Researcher: How does a small protein hold on to a site that combines an exposed strand edge, a patch of leucines and a rim of charged side chains? The target is the crossover junction endodeoxyribonuclease RusA from Thermus, and the design is a 65-residue minibinder.

Target sequence: MANVLPRARSVALEATLPWPPSVNHYWAARGNGRYLAPHAQRWHKEAWATLRAAWRGKPMRGEVAVLVVLHPPDRRRRDLDNILKAVLDALVHAGVLQDDSQVAELHAVRREACRPGRVEIRVERL

Starting binder: RKEETVTMNLRKLDPNSPEYKEAEARYKELYAKYKESPSDELYGALFRLAFRLGKSSRAFSLPRR

Predicted structure:
Amino acid sequence: MANVLPRARSVALEATLPWPPSVNHYWAARGNGRYLAPHAQRWHKEAWATLRAAWRGKPMRGEVAVLVVLHPPDRRRRDLDNILKAVLDALVHAGVLQDDSQVAELHAVRREACRPGRVEIRVERL
Amino acid sequence: RKEETVTMNLRKLDPNSPEYKEAEARYKELYAKYKESPSDELYGALFRLAFRLGKSSRAFSLPRR
Repeated sequence: MANVLPRARSVALEATLPWPPSVNHYWAARGNGRYLAPHAQRWHKEAWATLRAAWRGKPMRGEVAVLVVLHPPDRRRRDLDNILKAVLDALVHAGVLQDDSQVAELHAVRREACRPGRVEIRVERL
Repeated sequence: RKEETVTMNLRKLDPNSPEYKEAEARYKELYAKYKESPSDELYGALFRLAFRLGKSSRAFSLPRR
């Protein structure tokens, strides 16, 4: 709603991550469990490094809003839910958040497909 | 830029609201369907509902089969 005042919120983190791997290449089955496929492991490692460089403190406490600007490398729109989950997982893994349940607002906007794909992330305390 | 398209705009529901009860019932319904016949469309719907219900995605992890 346009008349919801922006909270007196501070932008706590801004970061740009590479485009996450597709869901078909994100998990690998092995035995009775699932493991991250090698390229998903590499993505998470790069995401971790980028987020740790942007956030050195303890995990944020309290509710946050997350805005993700999607710069897809192609036009596959259905991948967006999995991409957003990967972004939230990366924020938790890097210690930016304690748990993604603290995300009270999640906003995603898509821009024109263009290589290389990437995601821009903003986390604001509420 | 003015040419961005909104893809998702989610907020957690008030647990005491009628909308929360509807989302909870919908989640249960779709979860049962997903267990019978997984699909990307059902996964996305469940992700969005789980978010609106305030569920942790770690507890929400659905098998992709």

Modeller: The binder pairs a strand with target residues L106 to R110, lays its second helix against target D81, L84 and K85, and reaches target D99 and D100 with a loop. All structures and binding effects here are computed, not measured, and may be mistaken. Each step alters the parent, the best design so far.

Researcher: Step 1 is T7F/K12F. Binder T7 touches target L80 and pairs backbones with A108. Binder K12 rests on target A104 and hydrogen-bonds to the backbones of A104 and S101. What's the binding verdict?

Modeller: Unfavorable: much weaker predicted binding. No reliable pose emerges, so the new contacts are unknown. Bulky rings may disturb the strand pairing, but either change could be responsible.

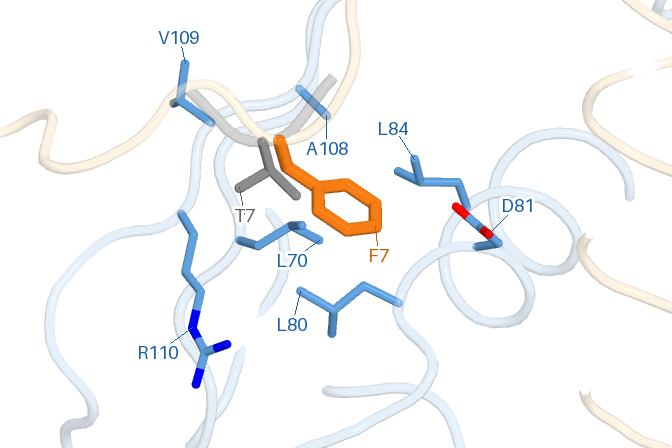
T7F is shown near target L80, A108 and R110, with the old side chain gray, the new one orange and target residues blue. These views use one predicted model apiece and draw its polar contacts as dashes; only those that persist from model to model count as bonds in the text.

Researcher: Binder R11 forms a salt bridge with target E105, and binder R64, in the tail, touches target V23. Is binding better after R11F/R64Y, or not?

Modeller: It's predicted to be worse, and the binder's placement is uncertain. Phenylalanine cannot form that salt bridge, which is one plausible cost.

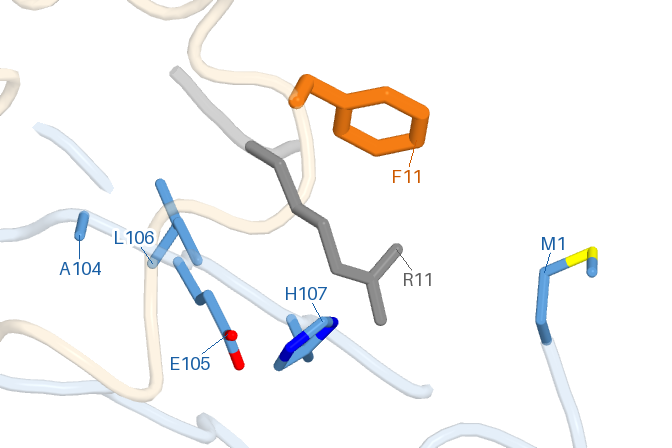
R11F is laid onto the parent's pose beside target E105 and H107.

Researcher: I'm deciding whether to order T7R/F47A. Binder T7 sits on target L80, while binder F47, on the second helix, covers target D81, L84, K85 and L106. Does it bind better or worse than the parent?

Modeller: Worse; predicted binding drops sharply, with no dependable pose. Alanine probably leaves a hollow over the leucines, though the arginine may contribute too.

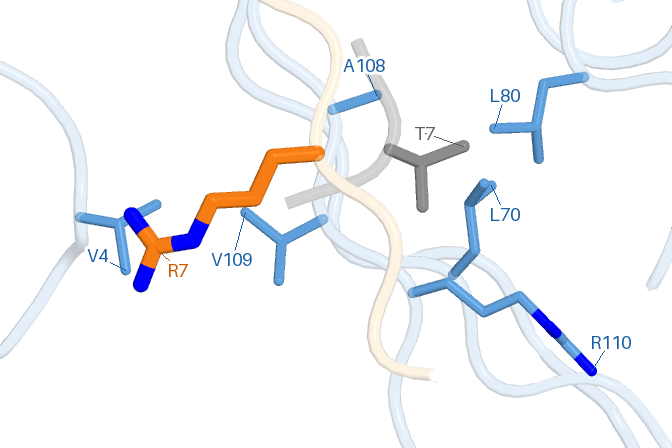
T7R is shown with target L70, L80, A108 and R110.

Researcher: K12Y/F51H replaces the binder's lysine at target A104 and its helix phenylalanine lying along target V103 to L106. What's the verdict?

Modeller: Unfavorable: binding is expected to be far weaker, so the starting design remains the parent. The complex is too uncertain to read. Histidine may be too polar for that surface, or tyrosine a poor substitute for lysine.

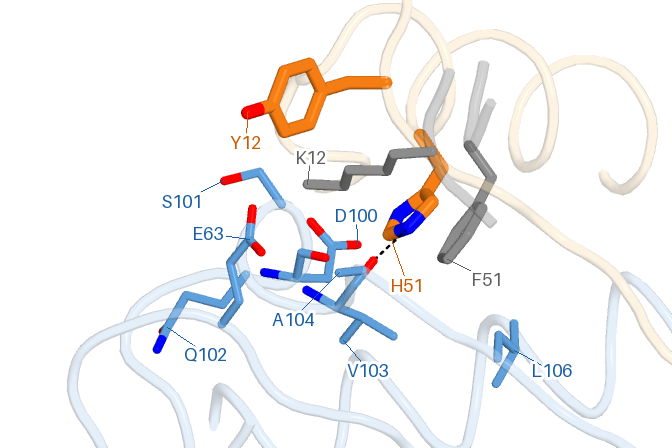
K12Y and F51H are shown with target E63, S101, V103, A104 and L106.

Researcher: Binder Y43, on the second helix, touches target N82, while binder S61, in the tail, has no lasting contact. Is binding better after Y43F/S61N?

Modeller: Better, yes, in the prediction, and this becomes the parent. Binder F43 lies against target N82 and K85, and binder N61 hydrogen-bonds to that same lysine. The ring may suit the lysine's hydrocarbon stem while the amide reaches farther than serine, but their shares can't be separated.

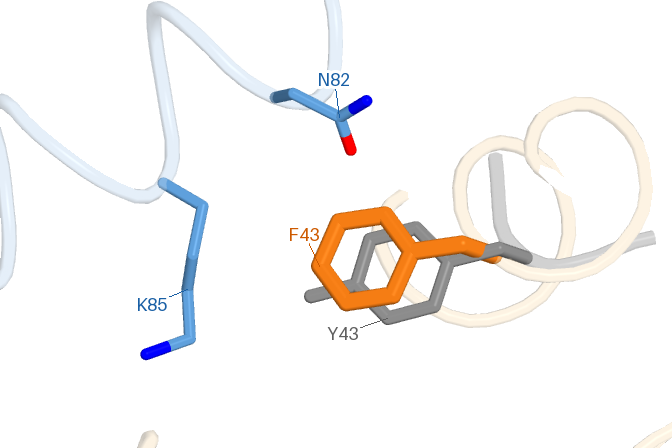
Y43F is shown beside target N82 and K85.

Researcher: Suppose I order K33E/F51M. Binder K33, on the first helix, makes no consistent target contact, and F51 lies along target V103 to L106. Better or worse than the parent?

Modeller: Better; modelled binding improves, and both changes carry forward. Binder M51 meets target L88 and L106, although binder L10 stops packing against L106. Flexible methionine may fit between the leucines more easily than a rigid ring. Binder E33 still has no regular partner, so contacts don't explain any part it plays.

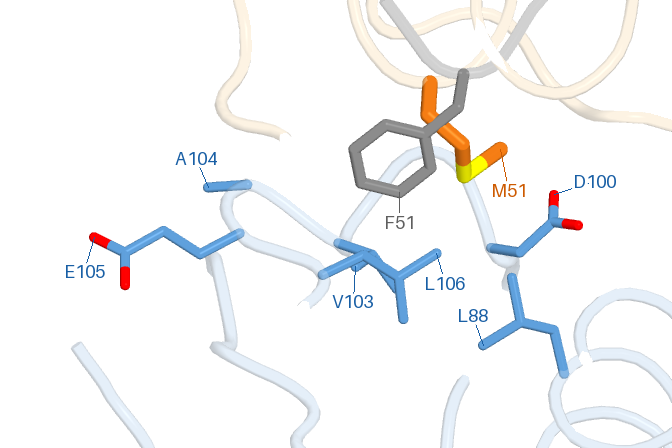
F51M is shown with target L88, V103 and L106.

Researcher: Binder T7 now touches target L80 and R110, with an extra hydrogen bond to the A108 backbone. Binder F43 rests on target N82 and K85. What's the verdict on T7V/F43Y?

Modeller: Indifferent: no real change is predicted, so the parent stays. Binder V7 keeps the backbone pairing and touches target L80, A108 and V109, perhaps offsetting the lost hydrogen bond. Tyrosine keeps both of the ring's partners.

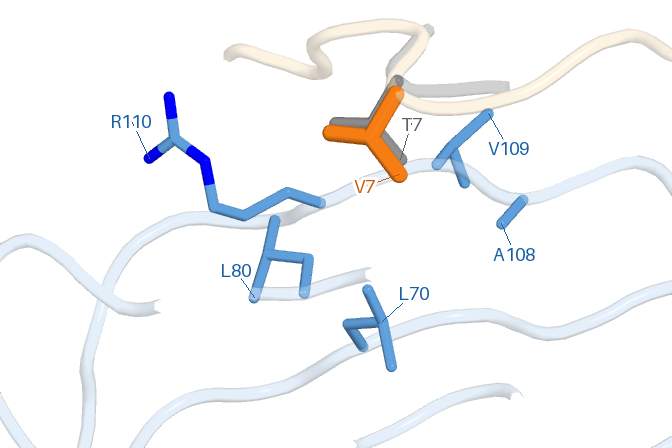
T7V is shown with target L80, A108 and V109.

Researcher: Binder L10 pairs backbones with target L106, and binder R64 now leans on target W27. Does L10W/R64L improve binding, or not?

Modeller: It doesn't; the prediction is far worse. Binder W10 keeps the pairing and adds packing against target L106, while binder L64 loses touch with the target. Tryptophan may be too bulky there, or the tail contact may matter; the contacts don't settle it.

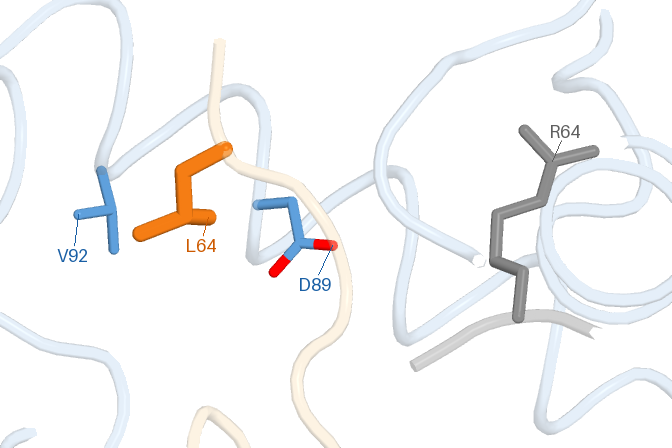
R64L is shown near target D89 and V92, with the parent laid onto the new pose.

Researcher: I'm considering M8I/F43Y. Binder M8 touches target L84 and L106 and pairs with A108, and binder F43 sits on target N82 and K85. Would it bind better or worse?

Modeller: Worse; computed binding drops. Binder I8 keeps target L84 but loses L106, which binder L10 picks up. The salt bridge from binder E4 to target R111 also goes, as does binder T7's extra hydrogen bond. Since the tyrosine keeps its contacts, I suspect that shorter, branched isoleucine unsettles the strand.

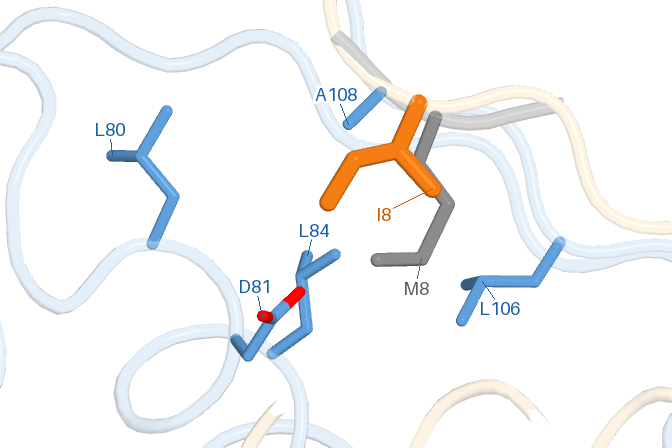
M8I is shown with target L80, L84, L106 and A108.

Researcher: T7I/G44I alters the binder's threonine at target L80, A108 and R110, and a helix glycine that only grazes target D81. What's the binding verdict?

Modeller: Unfavorable: much weaker in the model. The binder shifts, putting I7 on target H107 and I44 on target L80. Target R110 now pairs with binder E4 instead of T5, suggesting that the strand slips out of register. A large side chain in place of glycine could force that, though neither change is isolated.

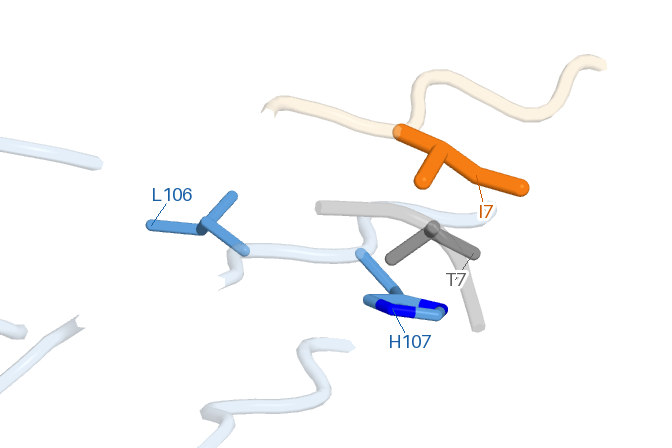
T7I is shown by target L106 and H107, with the parent laid onto the new pose.

Researcher: Binder F43 lies on target N82 and K85, and binder N61 just brushes K85 in this parent. Is binding better after reverting both with F43Y/N61S?

Modeller: No, it's predicted to be worse. Binder Y43 scarcely reaches those residues and S61 has no stable contact. Binder M51 also loses target L106, and binder R64 loses target W27. This supports keeping the pair, without showing which member matters more.

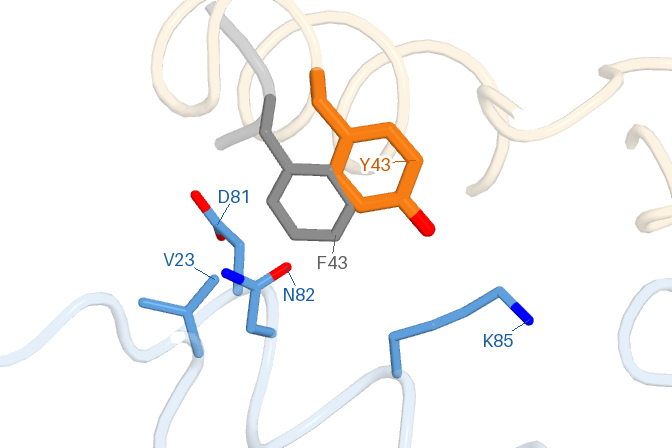
F43Y is shown with target D81, N82 and K85.

Researcher: Binder E4 touches target V109 and forms a salt bridge with R111. Binder F47 spans target D81, L84, K85, L88 and L106. If I order E4A/F47K, should I expect better or worse binding?

Modeller: Worse; predicted binding falls steeply. Binder A4 touches target R111 without the salt bridge, and binder K47 holds none of the ring's contacts. Binder F43 and M51 lose packing too. A charged side chain probably suits the leucine patch badly, and the missing salt bridge may add to the cost.

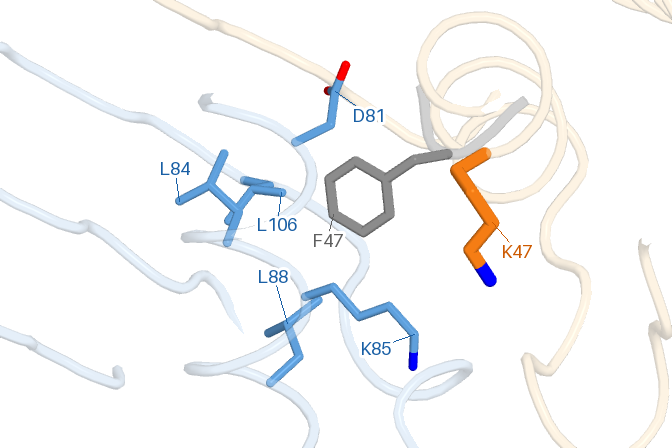
F47K is shown with target L84, K85, L88 and L106.

Researcher: Binder V6 only skims target A108 and V109, and binder R64 rests on target W27. What's the verdict on V6L/R64V?

Modeller: Indifferent: computed binding is about the same, and the parent is kept. Binder L6 stays peripheral, and V64 has no lasting contact. That tail contact therefore looks dispensable, which points to tryptophan as the likelier problem in L10W/R64L.

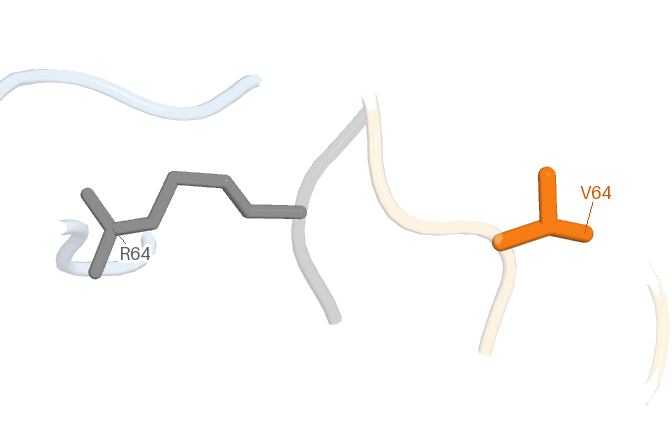
R64V is shown with the parent laid onto the new pose and no target residue near enough to draw.

Researcher: Binder R1 has no regular partner. Binder K12 holds target S101 and A104, and in this parent forms a salt bridge with target E63. Is binding better after R1D/K12G, or not?

Modeller: No, it's expected to be far worse, and no trustworthy pose appears. Glycine removes the side chain's interactions and loosens the backbone, so it is the likelier cause.

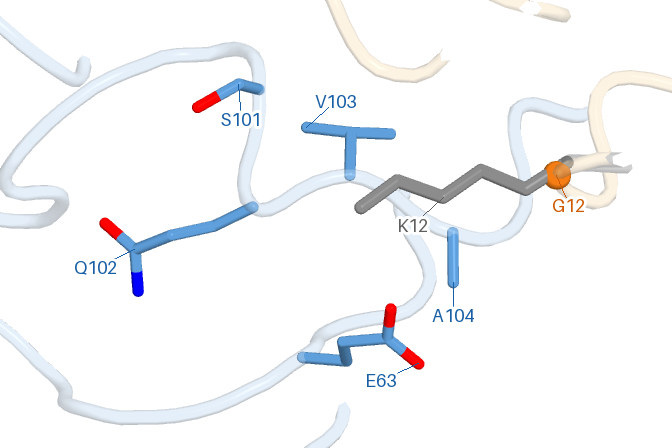
K12G is laid onto the parent's pose near target E63, S101 and A104.

Researcher: I'm weighing an order for E4D/S56A. Binder E4 contacts target V109 and R111, and binder S56 hydrogen-bonds to target D99. Better or worse than the parent?

Modeller: Worse; modelled binding drops. Binder D4 loses those contacts, neighboring T5 loses its pairing with target R110, and binder A56 merely brushes target D99 to S101. Aspartate may be too short despite its matching charge, and alanine has no hydroxyl to offer. Either loss could matter.

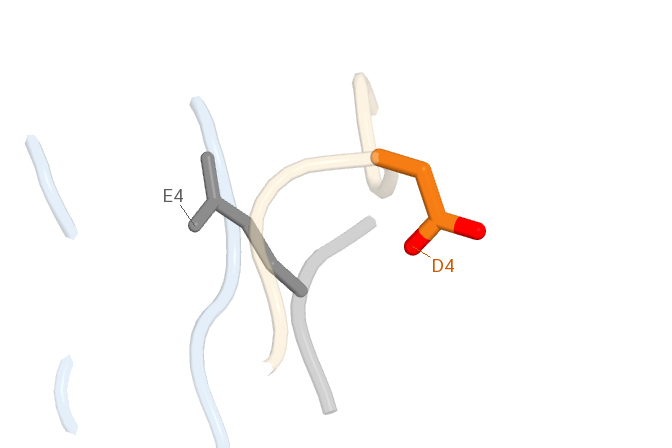
E4D is shown with the parent laid onto the new pose and no target residue within drawing range.

Researcher: Binder T5 pairs backbones with target R110. Binder S57, in the loop, touches target K85 and hydrogen-bonds to it and to D100. What's the verdict on T5A/S57T?

Modeller: Favorable: stronger predicted binding, making this the parent. Binder A5 keeps the pairing. Binder T57 keeps serine's bonds and adds a backbone hydrogen bond to target K85 and packing against D100, although binder R64 leaves target W27. Threonine's methyl may fill space and steady the loop, but the alanine could also help.

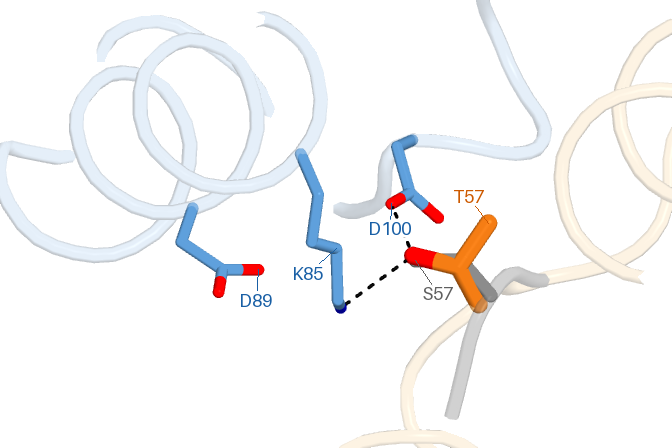
S57T is shown with target K85, D89 and D100.

Researcher: Binder M8 now lies on target L80 and L84, and binder K12 still engages target E63, S101 and A104. Is binding better after M8F/K12P?

Modeller: No, it's far worse by prediction. Binder F8 stays paired and touches target L84, L106 and A108. Binder P12 still touches target A104 but loses the salt bridge and both hydrogen bonds. Proline lacks both a charge and a backbone NH, which probably explains much of this, though the ring may also crowd the strand.

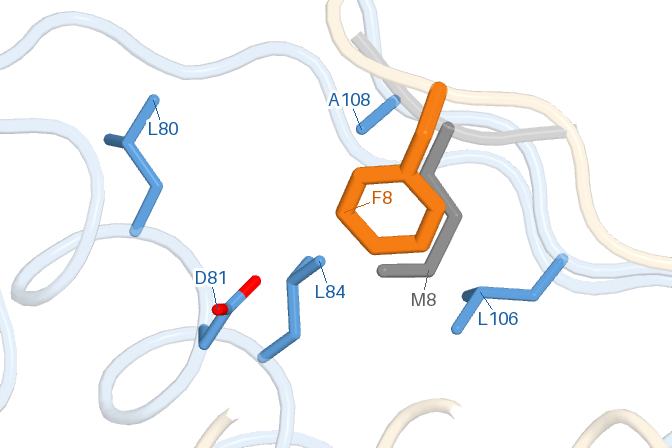
M8F is shown with target L80, L84, L106 and A108.

Researcher: Which design comes out best overall?

Modeller: The one carrying T5A/K33E/Y43F/F51M/S57T/S61N. It is predicted to bind far better than the start, with a confidently modelled interface.

Final binder: RKEEAVTMNLRKLDPNSPEYKEAEARYKELYAEYKESPSDELFGALFRLAMRLGKSTRAFNLPRR

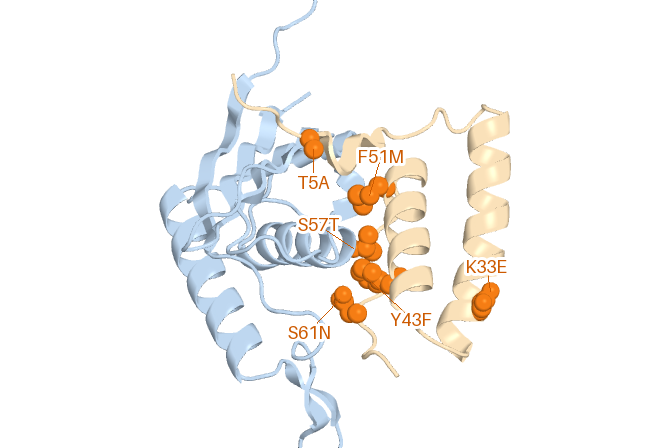
The final complex shows the target in pale blue and the binder in pale orange, with side chains that differ from the start as orange spheres.

Researcher: So what does this target want from a binder?

Modeller: The changes came in pairs, so single-position preferences are inferences. The predictions favor a strand held in register along target A104 to R110, with binder E4, R11 and K12 meeting the opposite charges of target R111, E105 and E63. Alanine suffices at binder position 5, and threonine or valine fits at 7.

Over the target's leucines, they favor binder F47 flanked by flexible methionines at 8 and 51. Around target K85, D99 and D100, they favor binder F43 with hydrogen-bonding S56, T57 and N61. Binder positions 6 and 64 look more forgiving.

They argue against replacing binder K12, shortening E4, putting a small or charged residue at 47 or a branched one at 8, and adding large side chains at 7, 10 or 44.